# Reshaping a nanobody's interface with ClpS

A phenylalanine at the end of a helix marks this site on ClpS, the ATP-dependent Clp protease adapter protein from Pelagibacterium. The binder was a 125-residue nanobody. All structures and binding effects here were computed, and none was tested experimentally.

Target sequence: MSDTSTKQRTQTKLKTARPKLHKVILINDDYTPREFVVKVLESVFRLAEPQAESIMMTAHQKGAAVIAVYTKEIAETKADEAIELSQQFGFPLMVTTEPEE

Starting nanobody: QVQLQESGGGLVQAGGSLRLSCAASGRTSSINTMGWFRQAPGKEREFVATILLAVGLPYYTDSVKGRFTISRDNAKNTVYLQMNSLKPDDTAVYYCAAGNVRHDGLGLGSAYAYWGQGTQVTVSS

Predicted complex (target, then binder):
């Protein structure tokens, strides 16, 4: 009885101790200027300009684009940084996170 | 509280160049934007150029586009205005301004909380 419970708790702890990866997703909007979006991608996500431009254009064309993949905590922190930066200047930029599976 | 100190003004012949500097000190983390306004004698103060400090994105009034370049050095809390192809109409006192400015207020002097004392730029014909 206790052996089965102990083994399952140990397995559960090991599985829950490794956080899943999360996508950070840029959502298109009609108000944030394209060059501002590119600059946010460069500064917050450390992307090179060609990559940042490609992601911005994908979001414009498809409605959304994956920016990068991180652990949950980092993905959420990066998304919040991008949103807060844009809010400082009054832009409605939206960046979300979701599990990668 | 932020203090702004301009430098680099002077007398130059038309077609010449000058580079203005504005160094910020104090609570520089409290500002998101630094830029330049100018005032010629008998005229209202007008917007010249500004830069969003966190992202390095510049904005210019139409009459200076292609001739003036604003840039930043965040490590020194300093912005620069490179003024090329100067015209007599560019003669003015140039003021550095800083603040927490929303994108739709970038050209409005009232949106900037901090101001330098100004530096004279005179362009002779």
């Amino acid at each position: 009885m206790s052996d089965t419970s102990t083994k399952q708790r140990t397995q559960t702890k090991l599985k829950t101790a490794r956080p899943k990866l999360h996508k950070v997703i840029l959502i298109n909007d009609d108000y944030t200027p394209r060059e501002f979006v590119v600059k946010v991608l460069e500064s917050v996500f450390r992307l090179a300009e060609p990559q940042a431009e490609s992601i911005m254009m994908t979001a414009h064309q498809k409605g959304a684009a994956v920016i990068a993949v991180y652990t949950k905590e980092i993905a959420e922190t990066k998304a919040d940084e991008a949103i807060e930066l844009s809010q400082q200047f009054g832009f409605p930029l939206m960046v979300t996170t979701e599990p990668e599976e | 509280q932020v203090q702004l100190q301009e430098s680099g003004g002077g007398l130059v012949q038309a077609g010449g160049s000058l580079r203005l500097s504005c160094a910020a000190s104090g609570r520089t983390s409290s500002i998101n934007t630094m830029g330049w306004f100018r005032q010629a004698p008998g005229k209202e103060r007008e917007f010249v150029a500004t830069i969003l400090l966190a992202v390095g994105l510049p904005y210019y009034t139409d009459s200076v586009k292609g001739r003036f370049t604003i840039s930043r050095d965040n490590a020194k809390n300093t912005v620069y205005l490179q003024m090329n192809s100067l015209k007599p109409d560019d003669t003015a006192v140039y003021y550095c301004a800083a603040g927490n400015v929303r994108h739709d207020g970038l050209g409005l002097g009232s949106a900037y909380a901090y101001w330098g004392q100004g530096t004279q730029v005179t362009v002779s014909s």

Numbering is sequential along each chain, with no antibody scheme, and every edit is in the binder. That phenylalanine, target F89, initially met binder N32 in CDR1 and L52 in CDR2, and its backbone hydrogen-bonded to the backbone of binder H103 in CDR3. Binder V55 and L57, also in CDR2, lay against the helix bearing target F36.

## Step 1: V55->I and L57->M

V55->I and L57->M were examined together, and predicted binding was enhanced. I55 kept valine's contacts with target F36, K39 and L85 and added V40 and S43. M57 kept target E35 and F36 and reached K39. Fuller nonpolar packing probably outweighed a lost hydrogen bond from binder N32 to the backbone of target Q88. Both edits were carried forward.

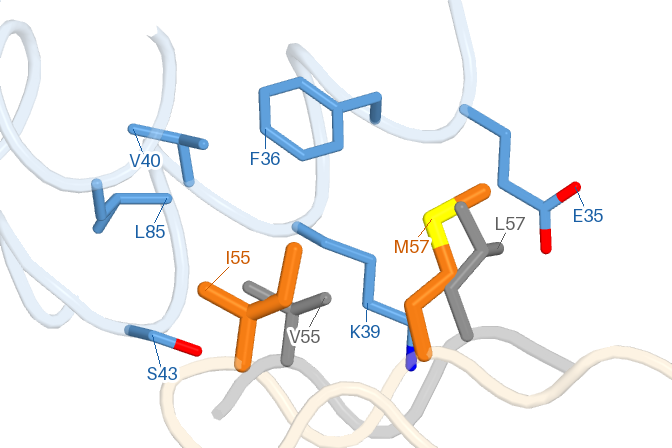
V55->I and L57->M near target F36, K39, V40 and L85, with old side chains gray, new ones orange and target residues blue. Here and below, any dashes link polar atoms that lie close in one sampled model; the text counts only contacts that most of the models share.

## Step 2: M57->Y and H103->F

For M57->Y with H103->F, the predicted binding outlook was strongly negative, and neither was kept. Y57 touched the same target residues as methionine. F103 retained the backbone hydrogen bond but lost target G90, while binder I55 left target V40 and binder R102 left target F89. The larger rings may have unsettled the fit.

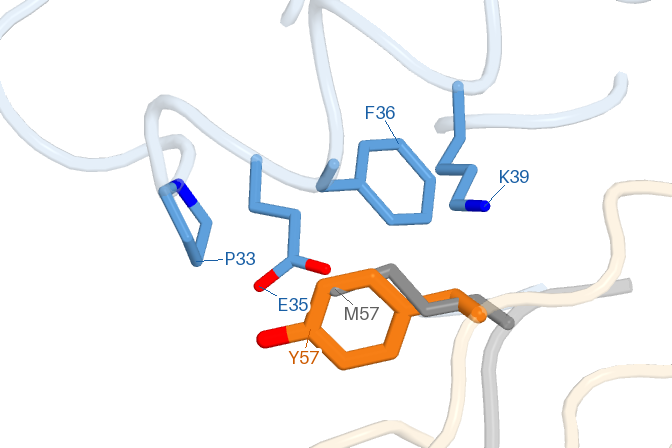
M57->Y beside target E35, F36 and K39.

## Step 3: L52->V and I55->S

In simulations, the variant with L52->V and I55->S bound far less favorably than the best design so far and was dropped. No reliable binding arrangement emerged. Binder L52 had rested on target F89, and I55 on the patch around target V40, so shrinking both plausibly removed too much nonpolar surface.

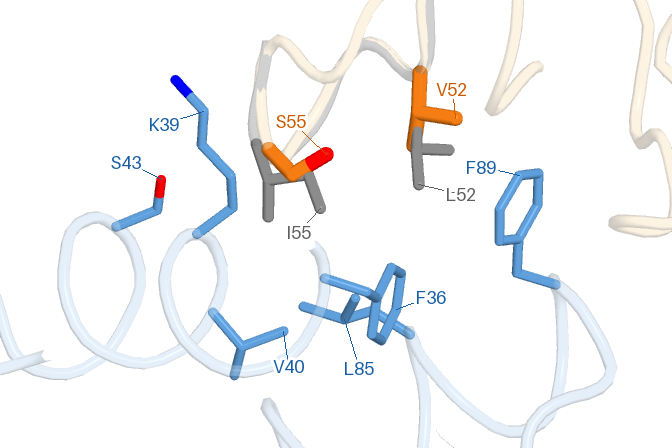
I55->S and L52->V, overlaid on the earlier pose near target F36, V40, L85 and F89.

## Step 4: I55->L and L106->I

With I55->L and L106->I, predicted binding improved, and both were retained. L55 held target F36, K39 and V40 but gave up S43 and L85, the latter now met by binder A54. In CDR3, I106 touched target F89 as leucine had. Each swap changed only side-chain branching, and the contacts did not explain the gain.

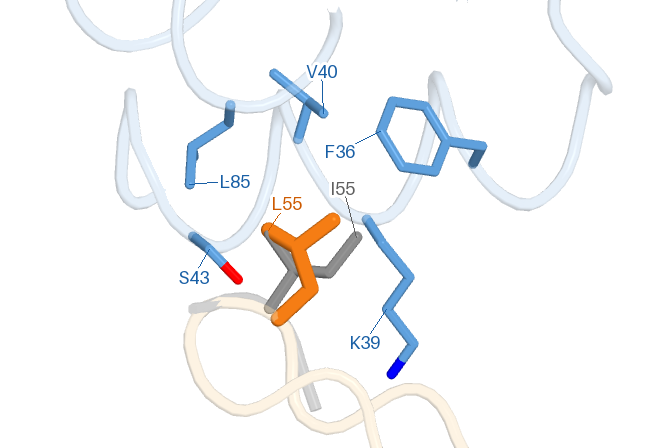
I55->L among target F36, K39, V40, S43 and L85.

## Step 5: L52->G and L55->R

Modeled engagement of the target by the L52->G and L55->R variant waned sharply, and it was set aside. Its position on the target was uncertain. Glycine removed a side chain that had met target F89, while arginine brought positive charge to a largely nonpolar patch beside target K39. Either could have been costly.

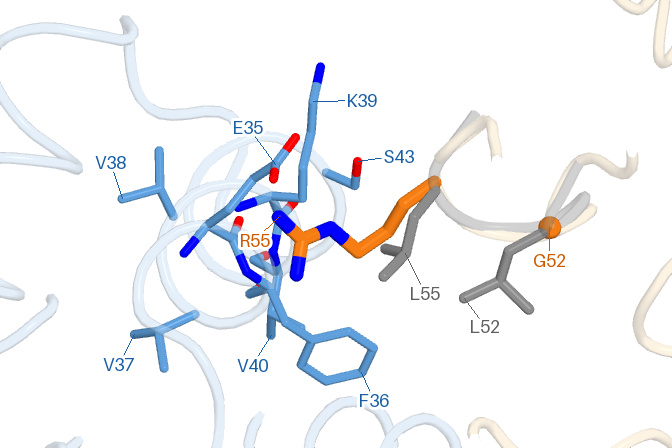
L55->R and L52->G, overlaid on the earlier pose near target F36, K39 and V40.

## Step 6: L52->F and Y59->I

L52->F and Y59->I were examined next, and predicted binding was greatly diminished. Neither was kept. F52 added target F36 to its contact with F89, but I59 lost tyrosine's hold on that ring. Binder H103 and I106 also stopped packing against target F89. New contacts from binder N32 and L55 apparently could not compensate.

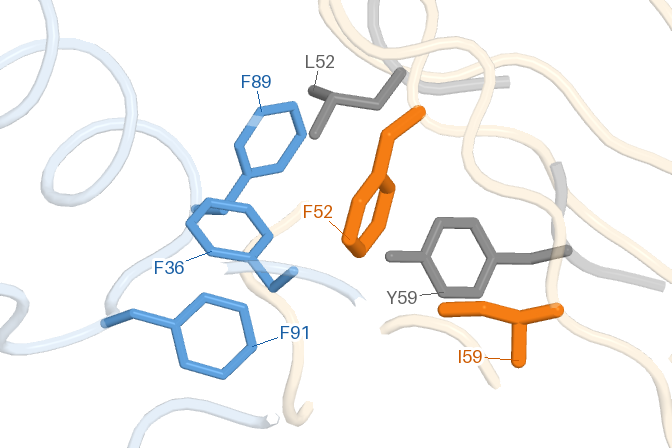
L52->F and Y59->I near target F36, F89 and F91.

## Step 7: A54->H and L55->Q

A54->H with L55->Q had a very poor predicted binding outlook and was discarded. Modeling found no dependable pose. Binder A54 had touched target L85, and L55 had covered target F36, K39 and V40. Histidine may have crowded that surface, or glutamine's polar amide may have suited it badly.

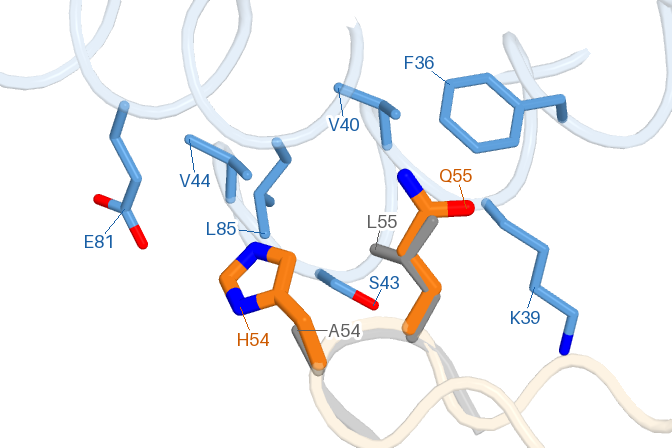
L55->Q and A54->H, overlaid on the earlier pose near target F36, V40, S43 and L85.

## Step 8: N100->S and H103->Y

The simulated N100->S and H103->Y variant bound much less favorably than the best design so far, which stayed in place. Binder N100 had only grazed target Q88, and serine made no lasting contact. Y103 kept the backbone hydrogen bond and target F91 but lost packing on F89 and G90. Binder Y59 and I106 also left target F89, suggesting a wider disturbance around it.

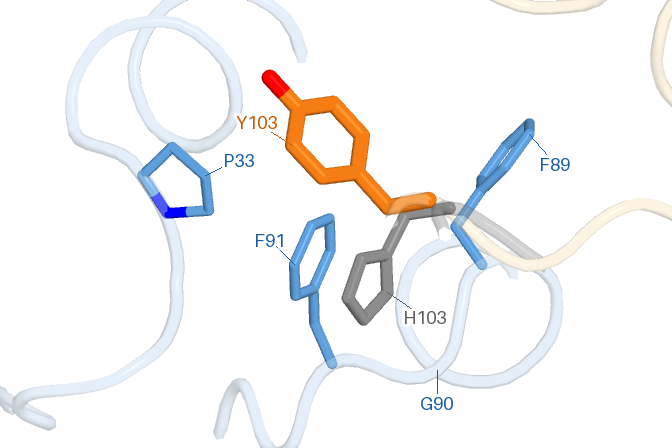
H103->Y beside target F89, G90 and F91.

## Step 9: Y59->W and G109->P

With Y59->W and G109->P, predicted binding strengthened, and both were carried forward. W59 met target F89 as tyrosine had, but with a broader ring, and binder L55 took target L85 back from binder A54. Neither glycine nor proline at 109 steadily touched the target, though proline might have stiffened CDR3. Either edit could account for the gain.

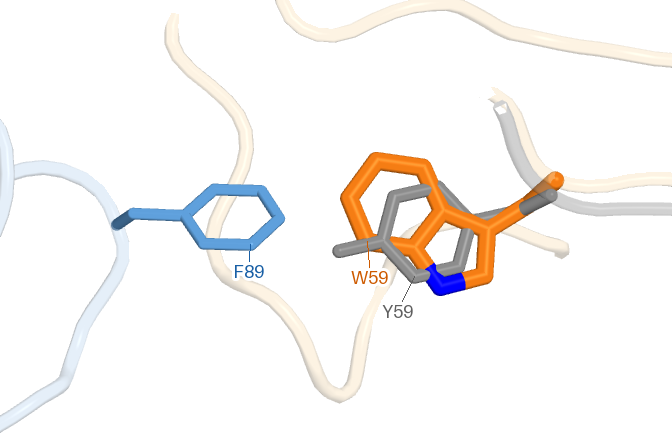
Y59->W beside target F89.

## Step 10: M57->N and H103->M

Computed engagement by the M57->N and H103->M variant fell steeply, and it was abandoned without a trustworthy pose. Asparagine is shorter and more polar than the methionine that had spanned target E35, F36 and K39. At 103, a flexible chain replaced a flat ring that had lain against target F89, G90 and F91. Both changes may have cost packing.

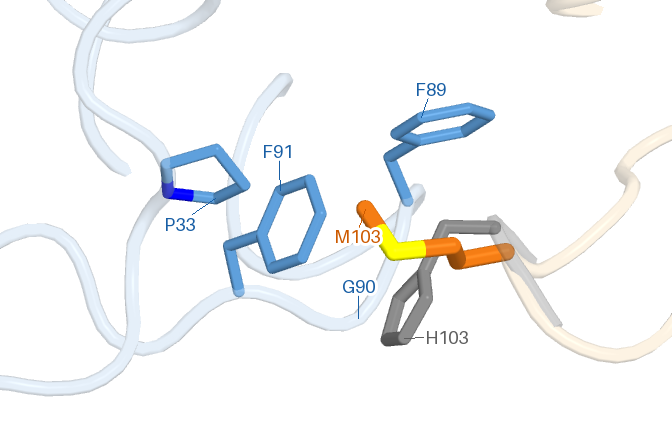
H103->M, overlaid on the earlier pose near target F89, G90 and F91.

## Step 11: N32->F and R102->G

When N32->F and R102->G were examined, predicted binding was severely diminished, and neither was retained. The complex could not be placed with confidence. Binder N32 had only brushed target Q88 and F89, perhaps with little room for a ring. Glycine removed the side chain of binder R102, which had leaned on target F89, and may have loosened CDR3.

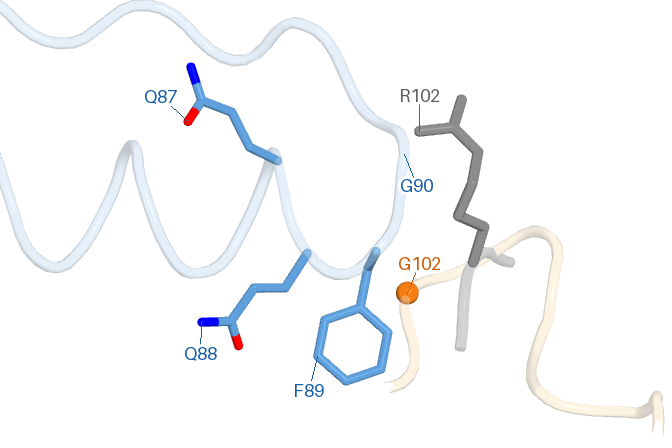
R102->G near target Q88, F89 and G90.

## Step 12: M57->V and V101->Q

The predicted binding outlook for M57->V with V101->Q was strongly unfavorable, and the pair was dropped. No convincing pose appeared. Valine may have been too short to follow methionine across target E35, F36 and K39. Binder V101 had barely reached target Q88 and F89, so its contacts said little about glutamine's part.

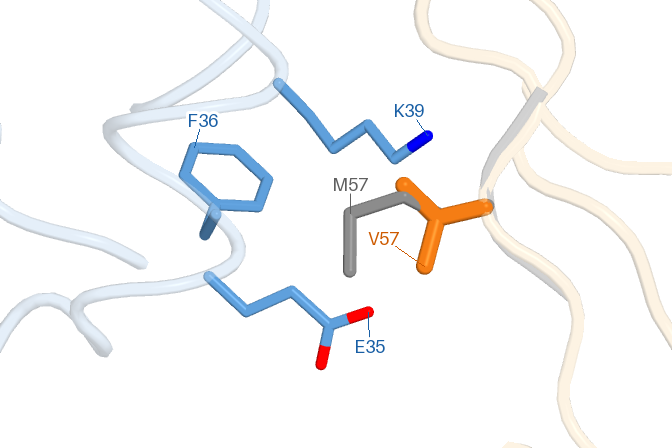
M57->V, overlaid on the earlier pose near target E35, F36 and K39.

## Step 13: L55->I and H103->F

In simulations, the L55->I and H103->F variant bound far less favorably than the best design so far and was not kept. I55 traded target L85 for S43, leaving L85 to binder A54. F103 again preserved the backbone hydrogen bond but lost target G90. Isoleucine had been tolerated earlier, so suspicion fell mainly on F103, although it was never tried alone.

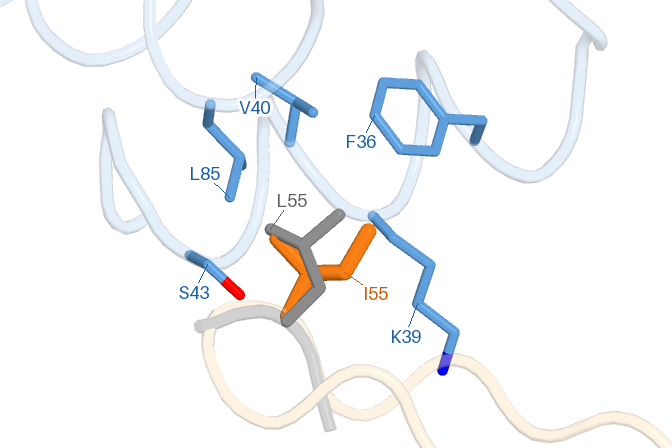
L55->I among target F36, K39, V40, S43 and L85.

## Step 14: L55->Y and I106->M

With L55->Y and I106->M, predicted binding weakened greatly, and both were discarded. The modeled placement was unreliable. Tyrosine may have been too bulky for leucine's seat among target F36, K39, V40 and L85, while methionine may have altered the packing of binder position 106 against target F89.

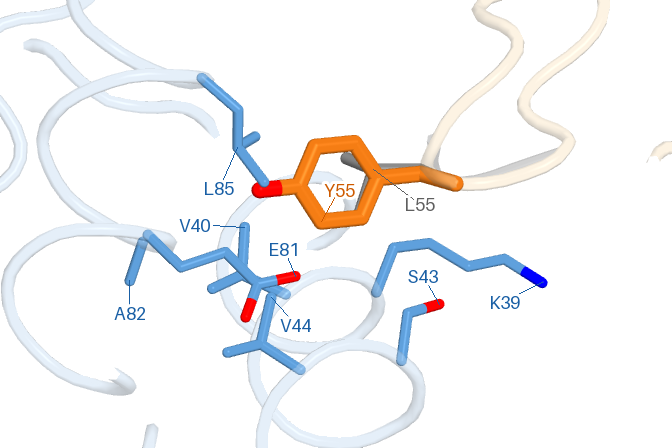
L55->Y, overlaid on the earlier pose near target K39, V40, S43 and L85.

## Step 15: T33->E and A54->P

Modeled engagement by the T33->E and A54->P variant waned, and it was set aside. Binder E33 only skimmed target F89, as threonine had. P54 rested against target L85, where alanine had lightly touched S43 and L85. These contacts did not explain the decline, though the added charge or a constrained CDR2 backbone might have contributed.

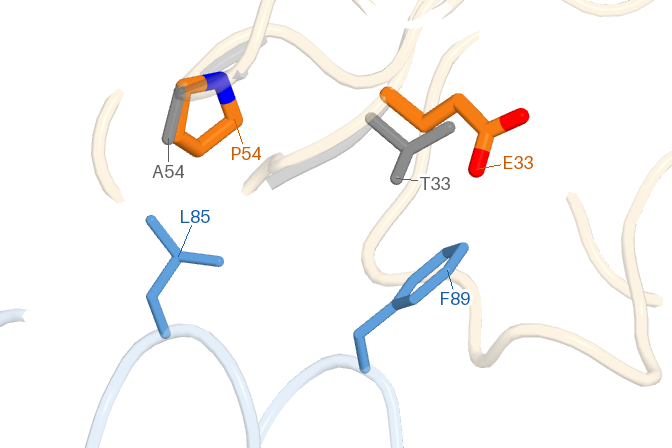
A54->P and T33->E near target L85 and F89.

## Step 16: L55->Y and N100->Y

L55->Y was examined with N100->Y, and predicted binding was sharply diminished. No credible pose emerged, and neither edit was kept. Binder N100 had sat at the fringe, near target Q88. A second large loss involving Y55 suggested that its ring fitted poorly between target V40 and L85, though Y100 could have shared the blame.

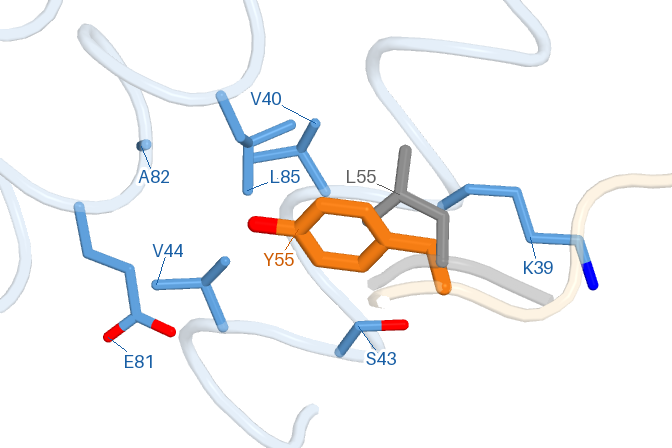
L55->Y, overlaid on the earlier pose near target V40, S43, E81 and L85.

## The final design and what this target wants

The best design came from step 9. It differed from the start by V55->L, L57->M, Y59->W, L106->I and G109->P, had a confidently modeled interface, and was predicted to bind far better.

Final nanobody: QVQLQESGGGLVQAGGSLRLSCAASGRTSSINTMGWFRQAPGKEREFVATILLALGMPWYTDSVKGRFTISRDNAKNTVYLQMNSLKPDDTAVYYCAAGNVRHDGIGLPSAYAYWGQGTQVTVSS

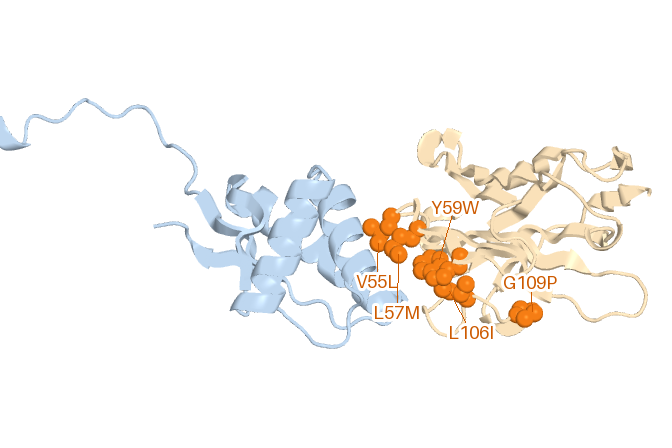
The whole final complex, with the target pale blue, the binder pale orange and side chains that differ from the start as orange spheres.

The predictions favored surrounding target F89 with binder L52, a broad aromatic such as W59, the long side chain of R102 and a branched aliphatic such as I106. They favored histidine at binder 103, hydrogen-bonding through its backbone to target F89 while packing against F89, G90 and F91. On the neighboring surface, they favored a medium aliphatic, leucine or isoleucine, at binder 55 against target F36, K39 and V40, and a long, flexible methionine at 57 across target E35, F36 and K39.

Because edits came in pairs, each warning is an inference. The predictions disfavored variants with polar, charged or aromatic side chains at binder 55, with valine, asparagine or tyrosine at 57, with a smaller or larger residue at 52, or without the ring at 59, R102 or H103.